# Designing a minibinder against ribulose-phosphate 3-epimerase

The target is a bacterial ribulose-phosphate 3-epimerase.

Target sequence: MITVHVEAEHDVAETLRRIREAGCQAGLALNPATPFEAAIPFLDQIDLLLCMTVVPGFGGQAFMAEVLPKISAAAAYRDQHGLSYHIEVDGGIVTETAGRCGQAGANVMVAGSSTFRAPDMAAAVAQIREA

Starting binder sequence: RNPLRSNRRIVLPGLYDPENIAAGARDLGMTPAEYAEALRRLGAAAVIRRRLRKEWPRATLTLRVSGNSITIAIDD

Modelled complex:
């Protein structure tokens, strides 16, 4: 899978097309400040939507709970329009925030490896199962 | 069941990054060098499954290695 940012300075639609023509699954990423509506033109061309939950390159980031409504909007839109993309989150994902993202509709969690030792991973799995 | 709920997973990137090797070594009570060797000789899926076995002794876990990442599928 190759994931591109909707905010990138290139023809995003053409890039997604090239990814899929190469036989790869296509992903689209949104930075925290980017509204869900920016993704809408591309949602029928992707297999995965990544909602970043921290600002990239800003070290020591805490999870941004203000991204949760965007995750919910993406899940609702997918269901309402018969789409099938996965919803991924990345940034500040620990047991508690994985559970919150799962409740909002995310199904793919990117763990920081230093955060997800075996006991923490097990707790995160439990939270996601309950969501 | 919601089909996307049954397709839930956790992605662990950077399997060979030094901080991740250190964390894995700590989980298994070995040195980082011993852990890195175990990854090479046994494969990442076997080593990650061993790290998780105590927490999920009887649960079915599907582990898939893709490049420098491992995906842990969460069964219902």
């Amino acid at each position: 899978m190759i994931t591109v940012h909707v905010e990138a300075e290139h023809d995003v639609a053409e890039t997604l097309r090239r990814i899929r023509e190469a036989g790869c699954q296509a992903g689209l990423a949104l930075n925290p400040a980017t509204p869900f509506e920016a993704a809408i033109p591309f949602l029928d061309q992707i297999d995965l939507l990544l909602c970043m939950t921290v600002v990239p390159g800003f070290g020591g980031q805490a999870f941004m709970a203000e991204v949760l409504p965007k995750i919910s909007a993406a899940a609702a839109y997918r269901d309402q329009h018969g789409l099938s993309y996965h919803i991924e989150v990345d940034g500040g994902i620990v047991t508690e925030t994985a559970g919150r993202c799962g409740q909002a509709g995310a199904n793919v969690m990117v763990a920081g490896s230093s955060t997800f030792r075996a006991p923490d991973m097990a707790a995160a799995v439990a939270q996601i199962r309950e969501a | 069941r919601n089909p996307l709920r049954s397709n839930r997973r956790i992605v662990l990137p950077g399997l060979y990054d030094p901080e991740n090797i250190a964390a894995g070594a700590r989980d298994l009570g070995m040195t980082p060098a011993e852990y890195a060797e175990a990854l090479r000789r046994l494969g990442a899926a076997a080593v990650i499954r061993r790290r998780l076995r105590k927490e999920w002794p009887r649960a079915t876990l599907t582990l898939r290695v893709s490049g420098n990442s491992i995906t842990i599928a969460i069964d219902d």

Every structure and binding effect described here is computed, not measured.

## The binder's opening loop, first helix and first strand

Problem: Does p.Leu4Asp confer improved predicted recognition of the target?

Solution: No, predicted recognition worsens. Leu4, in the binder's opening loop, rests against target Arg78. With aspartate there, the model cannot place the binder reliably, so no contacts explain the decline. The starting design remains the current lead.

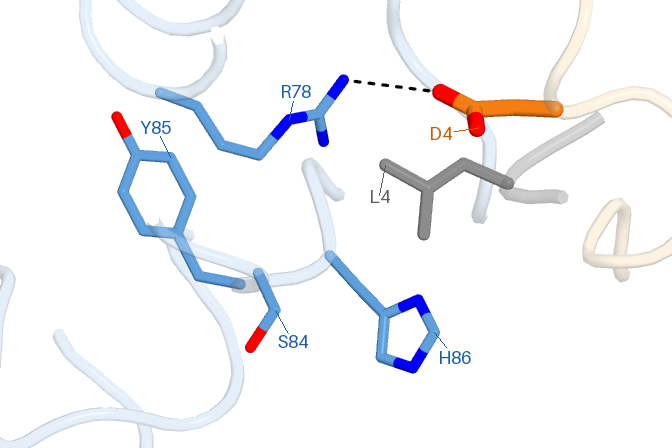
The p.Leu4Asp site, with the old side chain gray, the new one orange, and target Arg78, Ser84, Tyr85 and His86 blue. Only one of the repeated predictions is pictured each time, with dashes for its possible hydrogen bonds; the text follows the consensus of the predictions, so the two can differ.

Problem: Is the p.Arg26Glu + p.Asp27Glu variant predicted to be better, worse or tied?

Solution: Far better, and it becomes the current lead. In the first helix, Arg26 sits against the like-charged target Arg117, while Asp27 forms a salt bridge with that arginine. After mutation, Glu26 has no lasting contact and Glu27 only grazes target Ala118, Pro119 and Met121. The binder shifts, bringing its Ile10 against target Met109 and Arg129. Relief of repulsion is a plausible cause, though this trial cannot separate the two mutations.

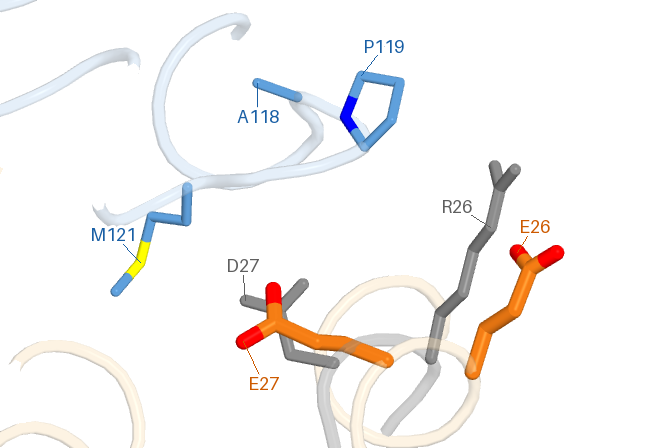
The p.Arg26Glu + p.Asp27Glu sites with target Ala118, Pro119 and Met121, the old binder overlaid on the new pose.

Problem: Would swapping the current lead for the p.Pro13Arg variant improve predicted binding?

Solution: Yes, an improvement, and this mutation is carried forward too. Pro13, in the first strand, touches target Val110 and Ala111. Arginine keeps the Val110 contact and reaches target Asp90 to form a salt bridge, which probably helps. Elsewhere, binder Ile48 gains contact with target Phe116 and Met121, while binder Lys54 loses its bridge to target Asp120.

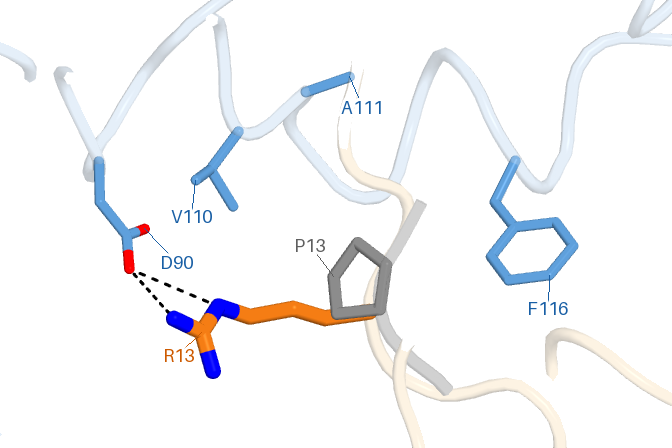
The p.Pro13Arg site with target Asp90, Val110, Ala111 and Phe116.

## The paired strand and its surroundings

Problem: Does p.Arg13Gln + p.Glu55Asp improve predicted recognition?

Solution: No, it worsens. Neutral Gln13 still touches target Val110 but gives up the salt bridge to Asp90. In the binder's third helix, Glu55 lies against target Ala122 and Ala126; the shorter Asp55 loses Ala126 and brings its negative charge near target Asp120. Either change could be costly.

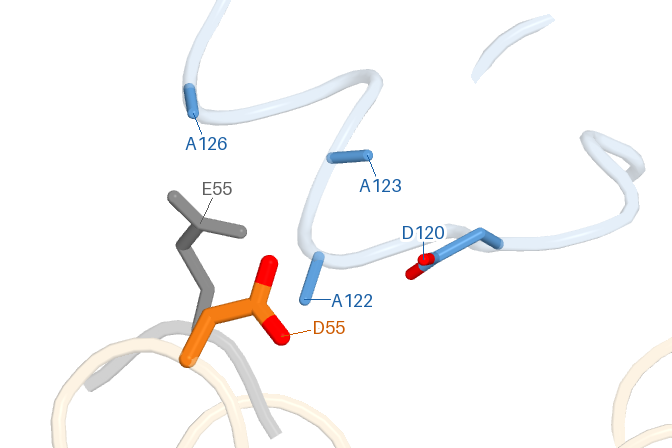
The p.Glu55Asp site with target Asp120, Ala122, Ala123 and Ala126.

Problem: Which tag fits the prediction for p.Asn2Tyr + p.Val11Ala: better, worse or tie?

Solution: Worse. Asn2, in the opening loop, has no stable partner, whereas tyrosine reaches target Arg78. In the first strand, Ala11 keeps valine's backbone hydrogen bonds to target Met109 and Ala111 and its contact with Val110. The contacts offer no clear cause, although alanine generally fills less space and favors strands less than valine.

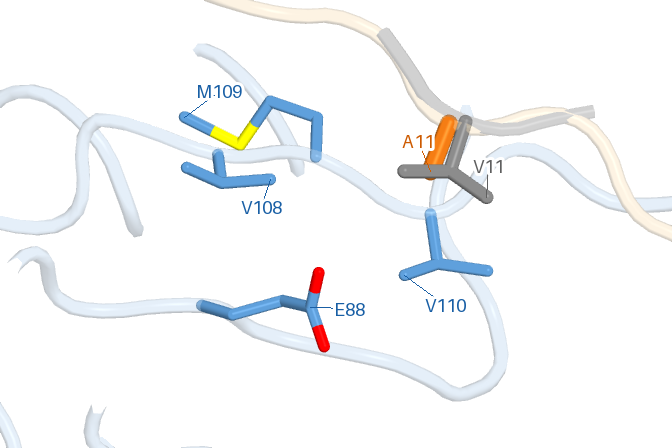
The p.Val11Ala site with target Glu88, Val108, Met109 and Val110.

Problem: Would moving to p.Val11Ala + p.Arg51Phe improve our predicted hit against the target?

Solution: No, a large setback. In the current lead, Val11 pairs with the target's strand and Arg51, in the third helix, leans on target Met121. The variant has no trustworthy pose. Both trials containing Ala11 fare poorly, which casts suspicion on it, but neither tests it alone.

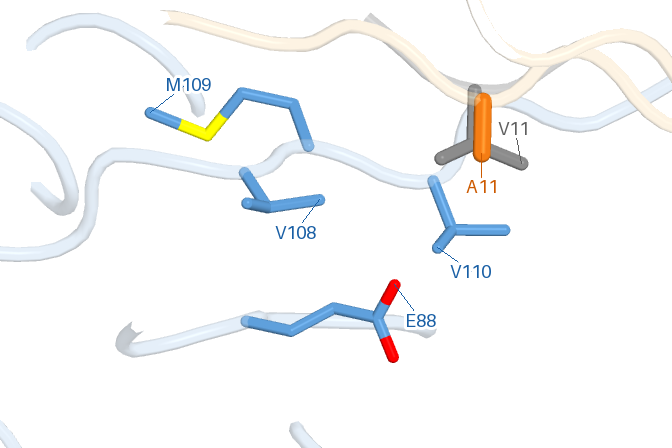
The p.Val11Ala site with target Glu88, Val108, Met109 and Val110.

Problem: Is p.Arg9Leu expected to improve recognition?

Solution: No; predicted recognition is essentially unaffected, and the current lead stays. Arg9, in the first strand, touches target His86 and Val108 and makes backbone hydrogen bonds to Asn107 and Met109. Leucine retains all but the His86 contact, and binder Lys54 regains its bridge to target Asp120. The backbone seems to do most of this position's work.

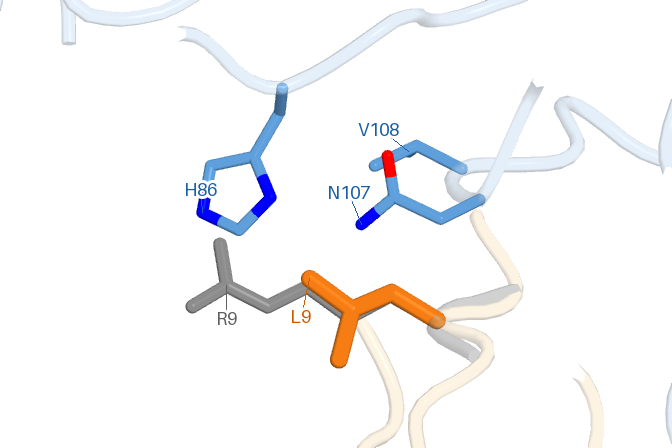
The p.Arg9Leu site with target His86, Asn107 and Val108.

## Around the target's last helix

Problem: Does the prediction tag p.Glu27Ile + p.Arg51Lys as better, worse or a tie?

Solution: Worse. Binder Glu27 now hydrogen-bonds to the backbone of target Met121. Isoleucine's side chain cannot do that and touches target Pro119 instead. Lys51 keeps arginine's contact with Met121. Binder Leu12 also loses target Val125, and binder Ile48 loses target Phe116, so looser packing may be responsible, with neither mutation singled out.

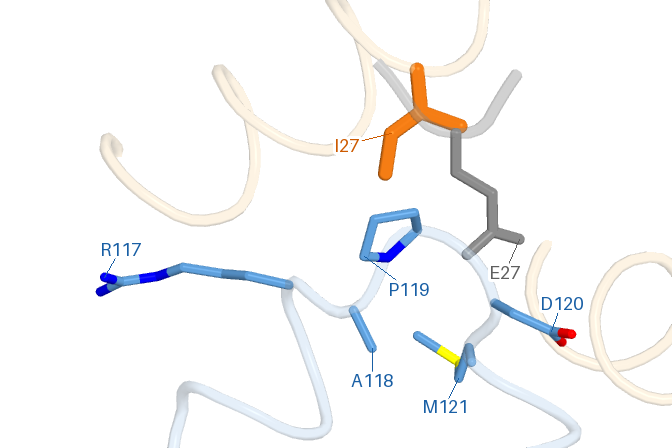
The p.Glu27Ile site with target Arg117, Ala118, Pro119, Asp120 and Met121.

Problem: Would replacing the current lead with the p.Ile10Phe variant improve modelled binding?

Solution: No, a major setback. From the first strand, Ile10 fits against target Val125, Ile128 and Arg129. Phenylalanine keeps these and adds Met109, but binder Leu12 and Leu52 both lose target Val125. The larger ring probably props the surfaces apart: a residue can gain contacts at its neighbors' expense.

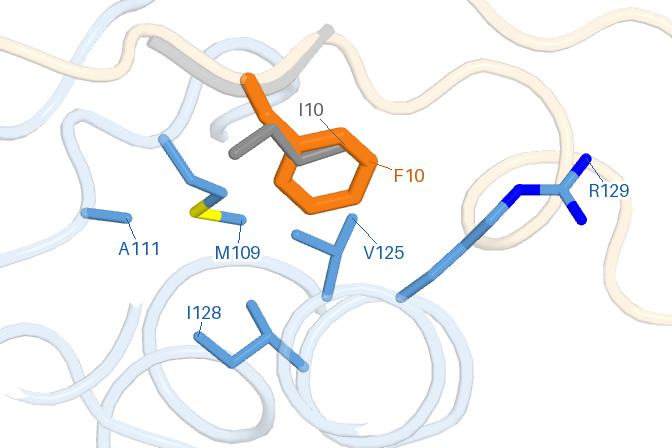
The p.Ile10Phe site with target Met109, Ala111, Val125, Ile128 and Arg129.

Problem: Does p.Glu27Asp confer improved recognition in the model?

Solution: No; predicted recognition is about the same, and the current lead stays. The shorter acid gives up the hydrogen bond to target Met121, merely brushing it and Pro119, and binder Ile48 also loses Met121. That bond appears dispensable. Since this mutation restores the starting residue, it suggests that p.Arg26Glu supplies most of the earlier pair's gain.

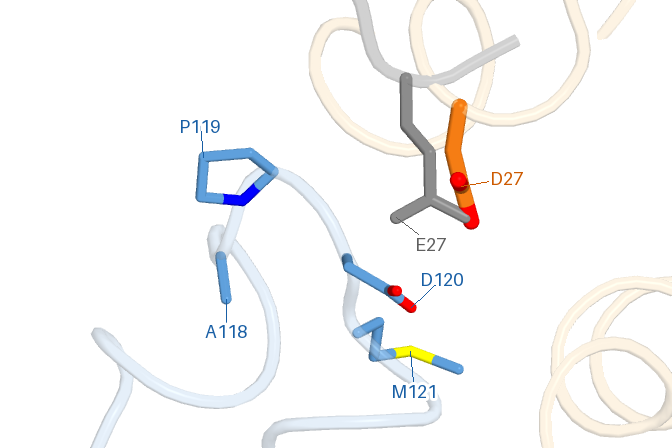
The p.Glu27Asp site with target Ala118, Pro119, Asp120 and Met121.

Problem: Better, worse or tie: what is predicted for p.Leu12Gly + p.Ile74Gln?

Solution: Far worse, with no dependable pose. In the current lead, first-strand Leu12 nestles among target Phe116, Met121 and Val125, while third-strand Ile74 lies against target Arg129 and hydrogen-bonds to it through the backbone. Glycine removes one hydrophobic side chain and glutamine makes the other polar. Either could disrupt the interface or the binder's fold.

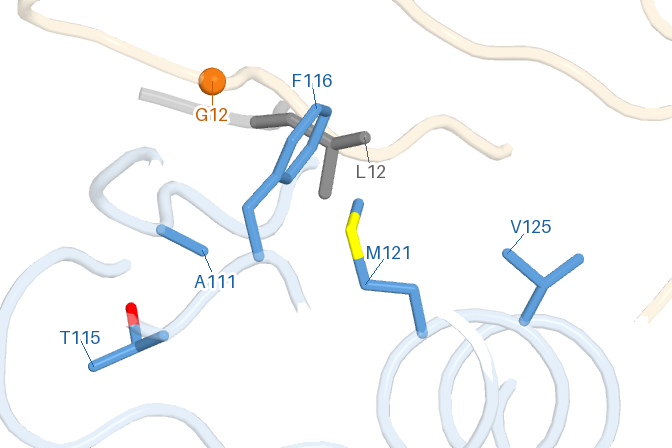
The p.Leu12Gly site with target Ala111, Thr115, Phe116, Met121 and Val125.

## The rim and the hydrophobic center

Problem: Would adopting p.Leu4Phe + p.Glu19Ile improve our predicted hit?

Solution: No, it is a lateral change and is not kept. Binder Leu4 has no steady partner in the current lead, while phenylalanine reaches target Arg78, Ser84 and His86. In the first helix, Ile19 still touches target Arg117 but lacks glutamate's salt bridge. Gain and loss may cancel, or both may matter little.

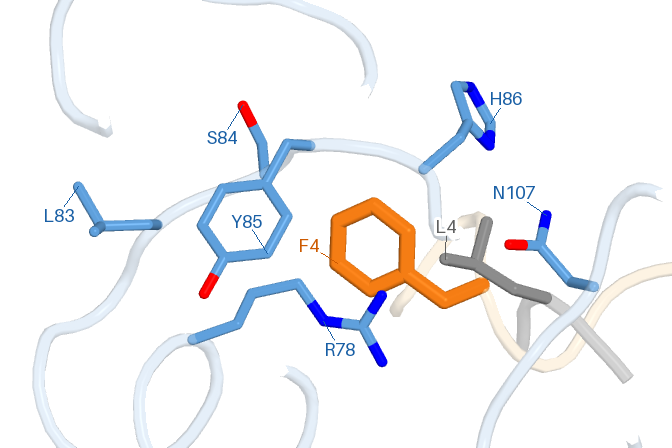
The p.Leu4Phe site with target Arg78, Ser84, His86 and their neighbors.

Problem: Does p.Leu52Met give improved predicted recognition?

Solution: No, it worsens. Leu52, in the third helix, sits against target Met121, Ala122 and Val125, and methionine touches the same residues. The contacts leave the result unexplained; perhaps branched leucine fits more snugly than flexible methionine.

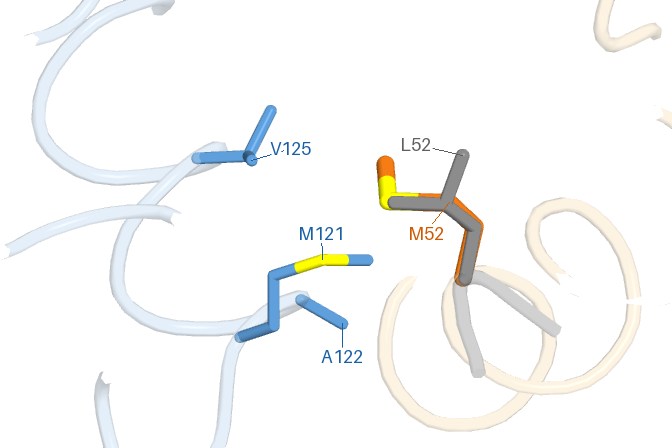
The p.Leu52Met site with target Met121, Ala122 and Val125.

Problem: Is the computed tag for p.Arg9Val better, worse or tie?

Solution: Tie, so the current lead stays. Like leucine, valine loses target His86 but preserves the Val108 contact and the backbone bonds to Asn107 and Met109. Binder Arg13 and Asn20 gain hydrogen bonds to target Ala111 and Ser113, respectively, while binder Ile48 loses target Phe116. Again, position 9 seems to need no charge.

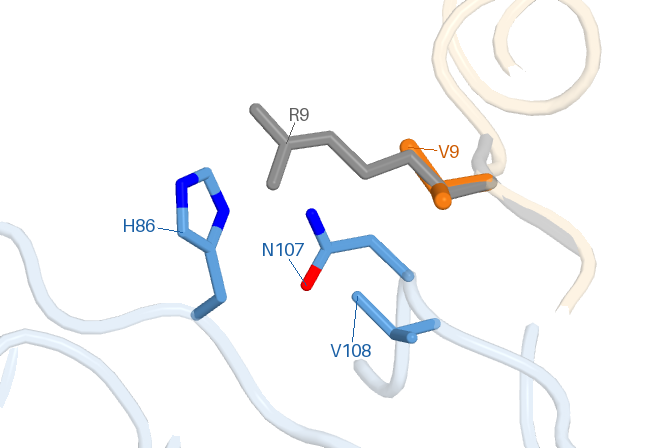
The p.Arg9Val site with target His86, Asn107 and Val108.

Problem: Would trading the current lead for the p.Leu12Tyr variant improve predicted binding?

Solution: No, a large setback. Tyrosine keeps leucine's contacts with target Phe116 and Met121 but exchanges Val125 for Ala111. Along the strand, binder Ile10 loses target Arg129, and binder Arg8 loses target Met109 and its hydrogen bond to Ala131, although some new contacts form. The bulky ring with its polar tip probably unseats the strand.

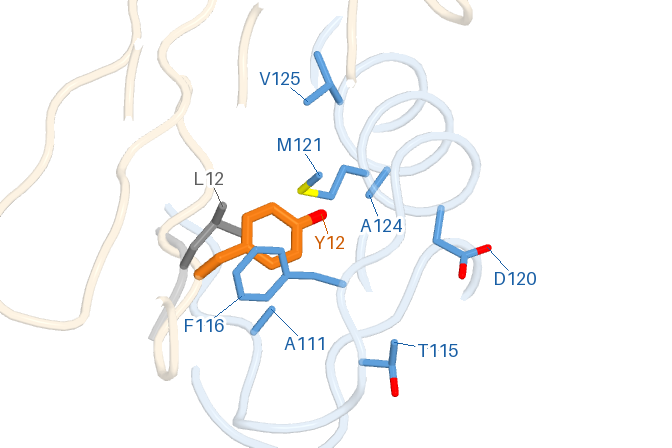
The p.Leu12Tyr site with target Ala111, Phe116, Met121, Val125 and their neighbors.

Problem: Does p.Leu4Val improve recognition, according to the prediction?

Solution: No; it is essentially unchanged, and the current lead stays. Neither leucine nor valine holds a steady contact from this loop position, which appears to contribute little in the present pose.

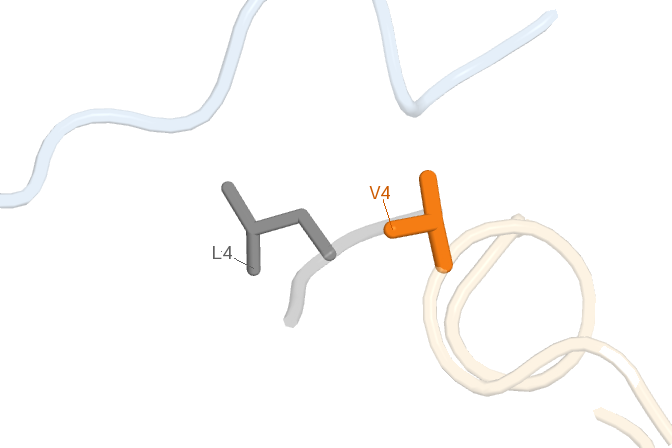
The p.Leu4Val site, with the old binder overlaid on the new pose and no target residue near enough to draw.

Problem: How does p.Ala23Ile + p.Leu52Ala rank in the model: better, worse or tied?

Solution: Far worse, and the binder cannot be placed with confidence. Ala23, in the first helix, lies against target Arg117, where isoleucine may be too large. Alanine at binder position 52 removes most of the side chain that covers target Met121, Ala122 and Val125. Crowding, a cavity or both could be responsible.

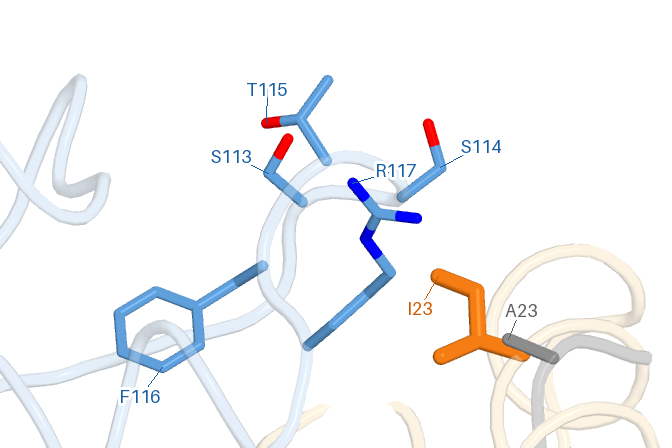
The p.Ala23Ile site with target Ser113, Ser114, Thr115, Phe116 and Arg117.

Problem: Would switching to the p.Leu12Ile variant improve our predicted hit?

Solution: No, a lateral change that is not kept. Isoleucine retains target Phe116 and gains Thr115 but loses Met121 and Val125. Binder Ile10 also loses Val125, while binder Arg51 gains a hydrogen bond to the Phe116 backbone and Lys54 a salt bridge to target Asp120. A hydrophobic side chain of leucine's size seems to be accommodated, with some rearrangement.

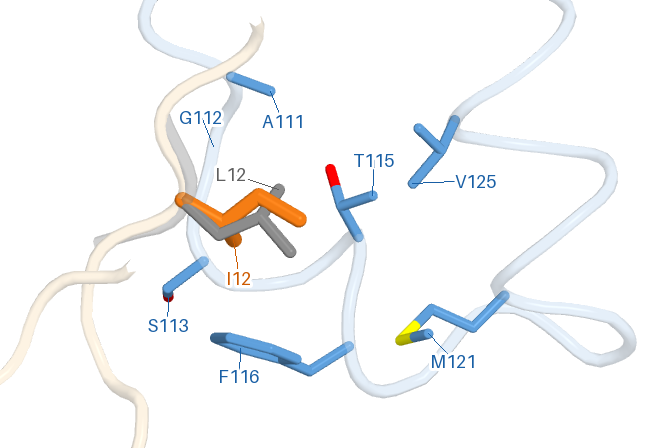
The p.Leu12Ile site with target Thr115, Phe116, Met121, Val125 and their neighbors.

## The whole interface

The best design carries p.Pro13Arg + p.Arg26Glu + p.Asp27Glu. It is predicted to bind far better than the starting design, with a confidently modelled interface.

Final binder sequence: RNPLRSNRRIVLRGLYDPENIAAGAEELGMTPAEYAEALRRLGAAAVIRRRLRKEWPRATLTLRVSGNSITIAIDD

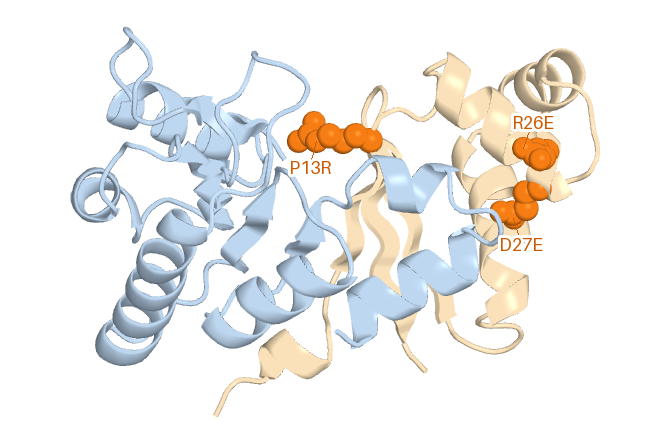
The final complex, with the target pale blue, the binder pale orange and the side chains that differ from the start as orange spheres.

The predictions favor a binder strand that pairs, through positions 9 and 11, with the backbone of target Asn107, Met109 and Ala111. Position 9 accepts arginine, leucine or valine, while valine is the safer choice at 11. At one end of the strand, binder Arg8 hydrogen-bonds to the backbone of target Ile128, Arg129 and Ala131. At the other, arginine is favored at 13, within reach of target Asp90.

Against target Phe116, Met121, Val125 and Ile128, the predictions favor medium-sized, branched hydrophobic side chains: isoleucine at binder position 10, leucine or isoleucine at 12, and leucine at 52. They disfavor phenylalanine at 10, tyrosine at 12 and methionine at 52. Shrinking 12 or 52 also looks risky, though each is tested only alongside another mutation.

At the rim, the predictions favor avoiding a positive charge at binder position 26, near target Arg117, and accept either acid at 27. Position 4 tolerates hydrophobic replacements, while aspartate there fares worse in the starting design. Throughout, they favor a close fit and compatible charges over extra contacts alone.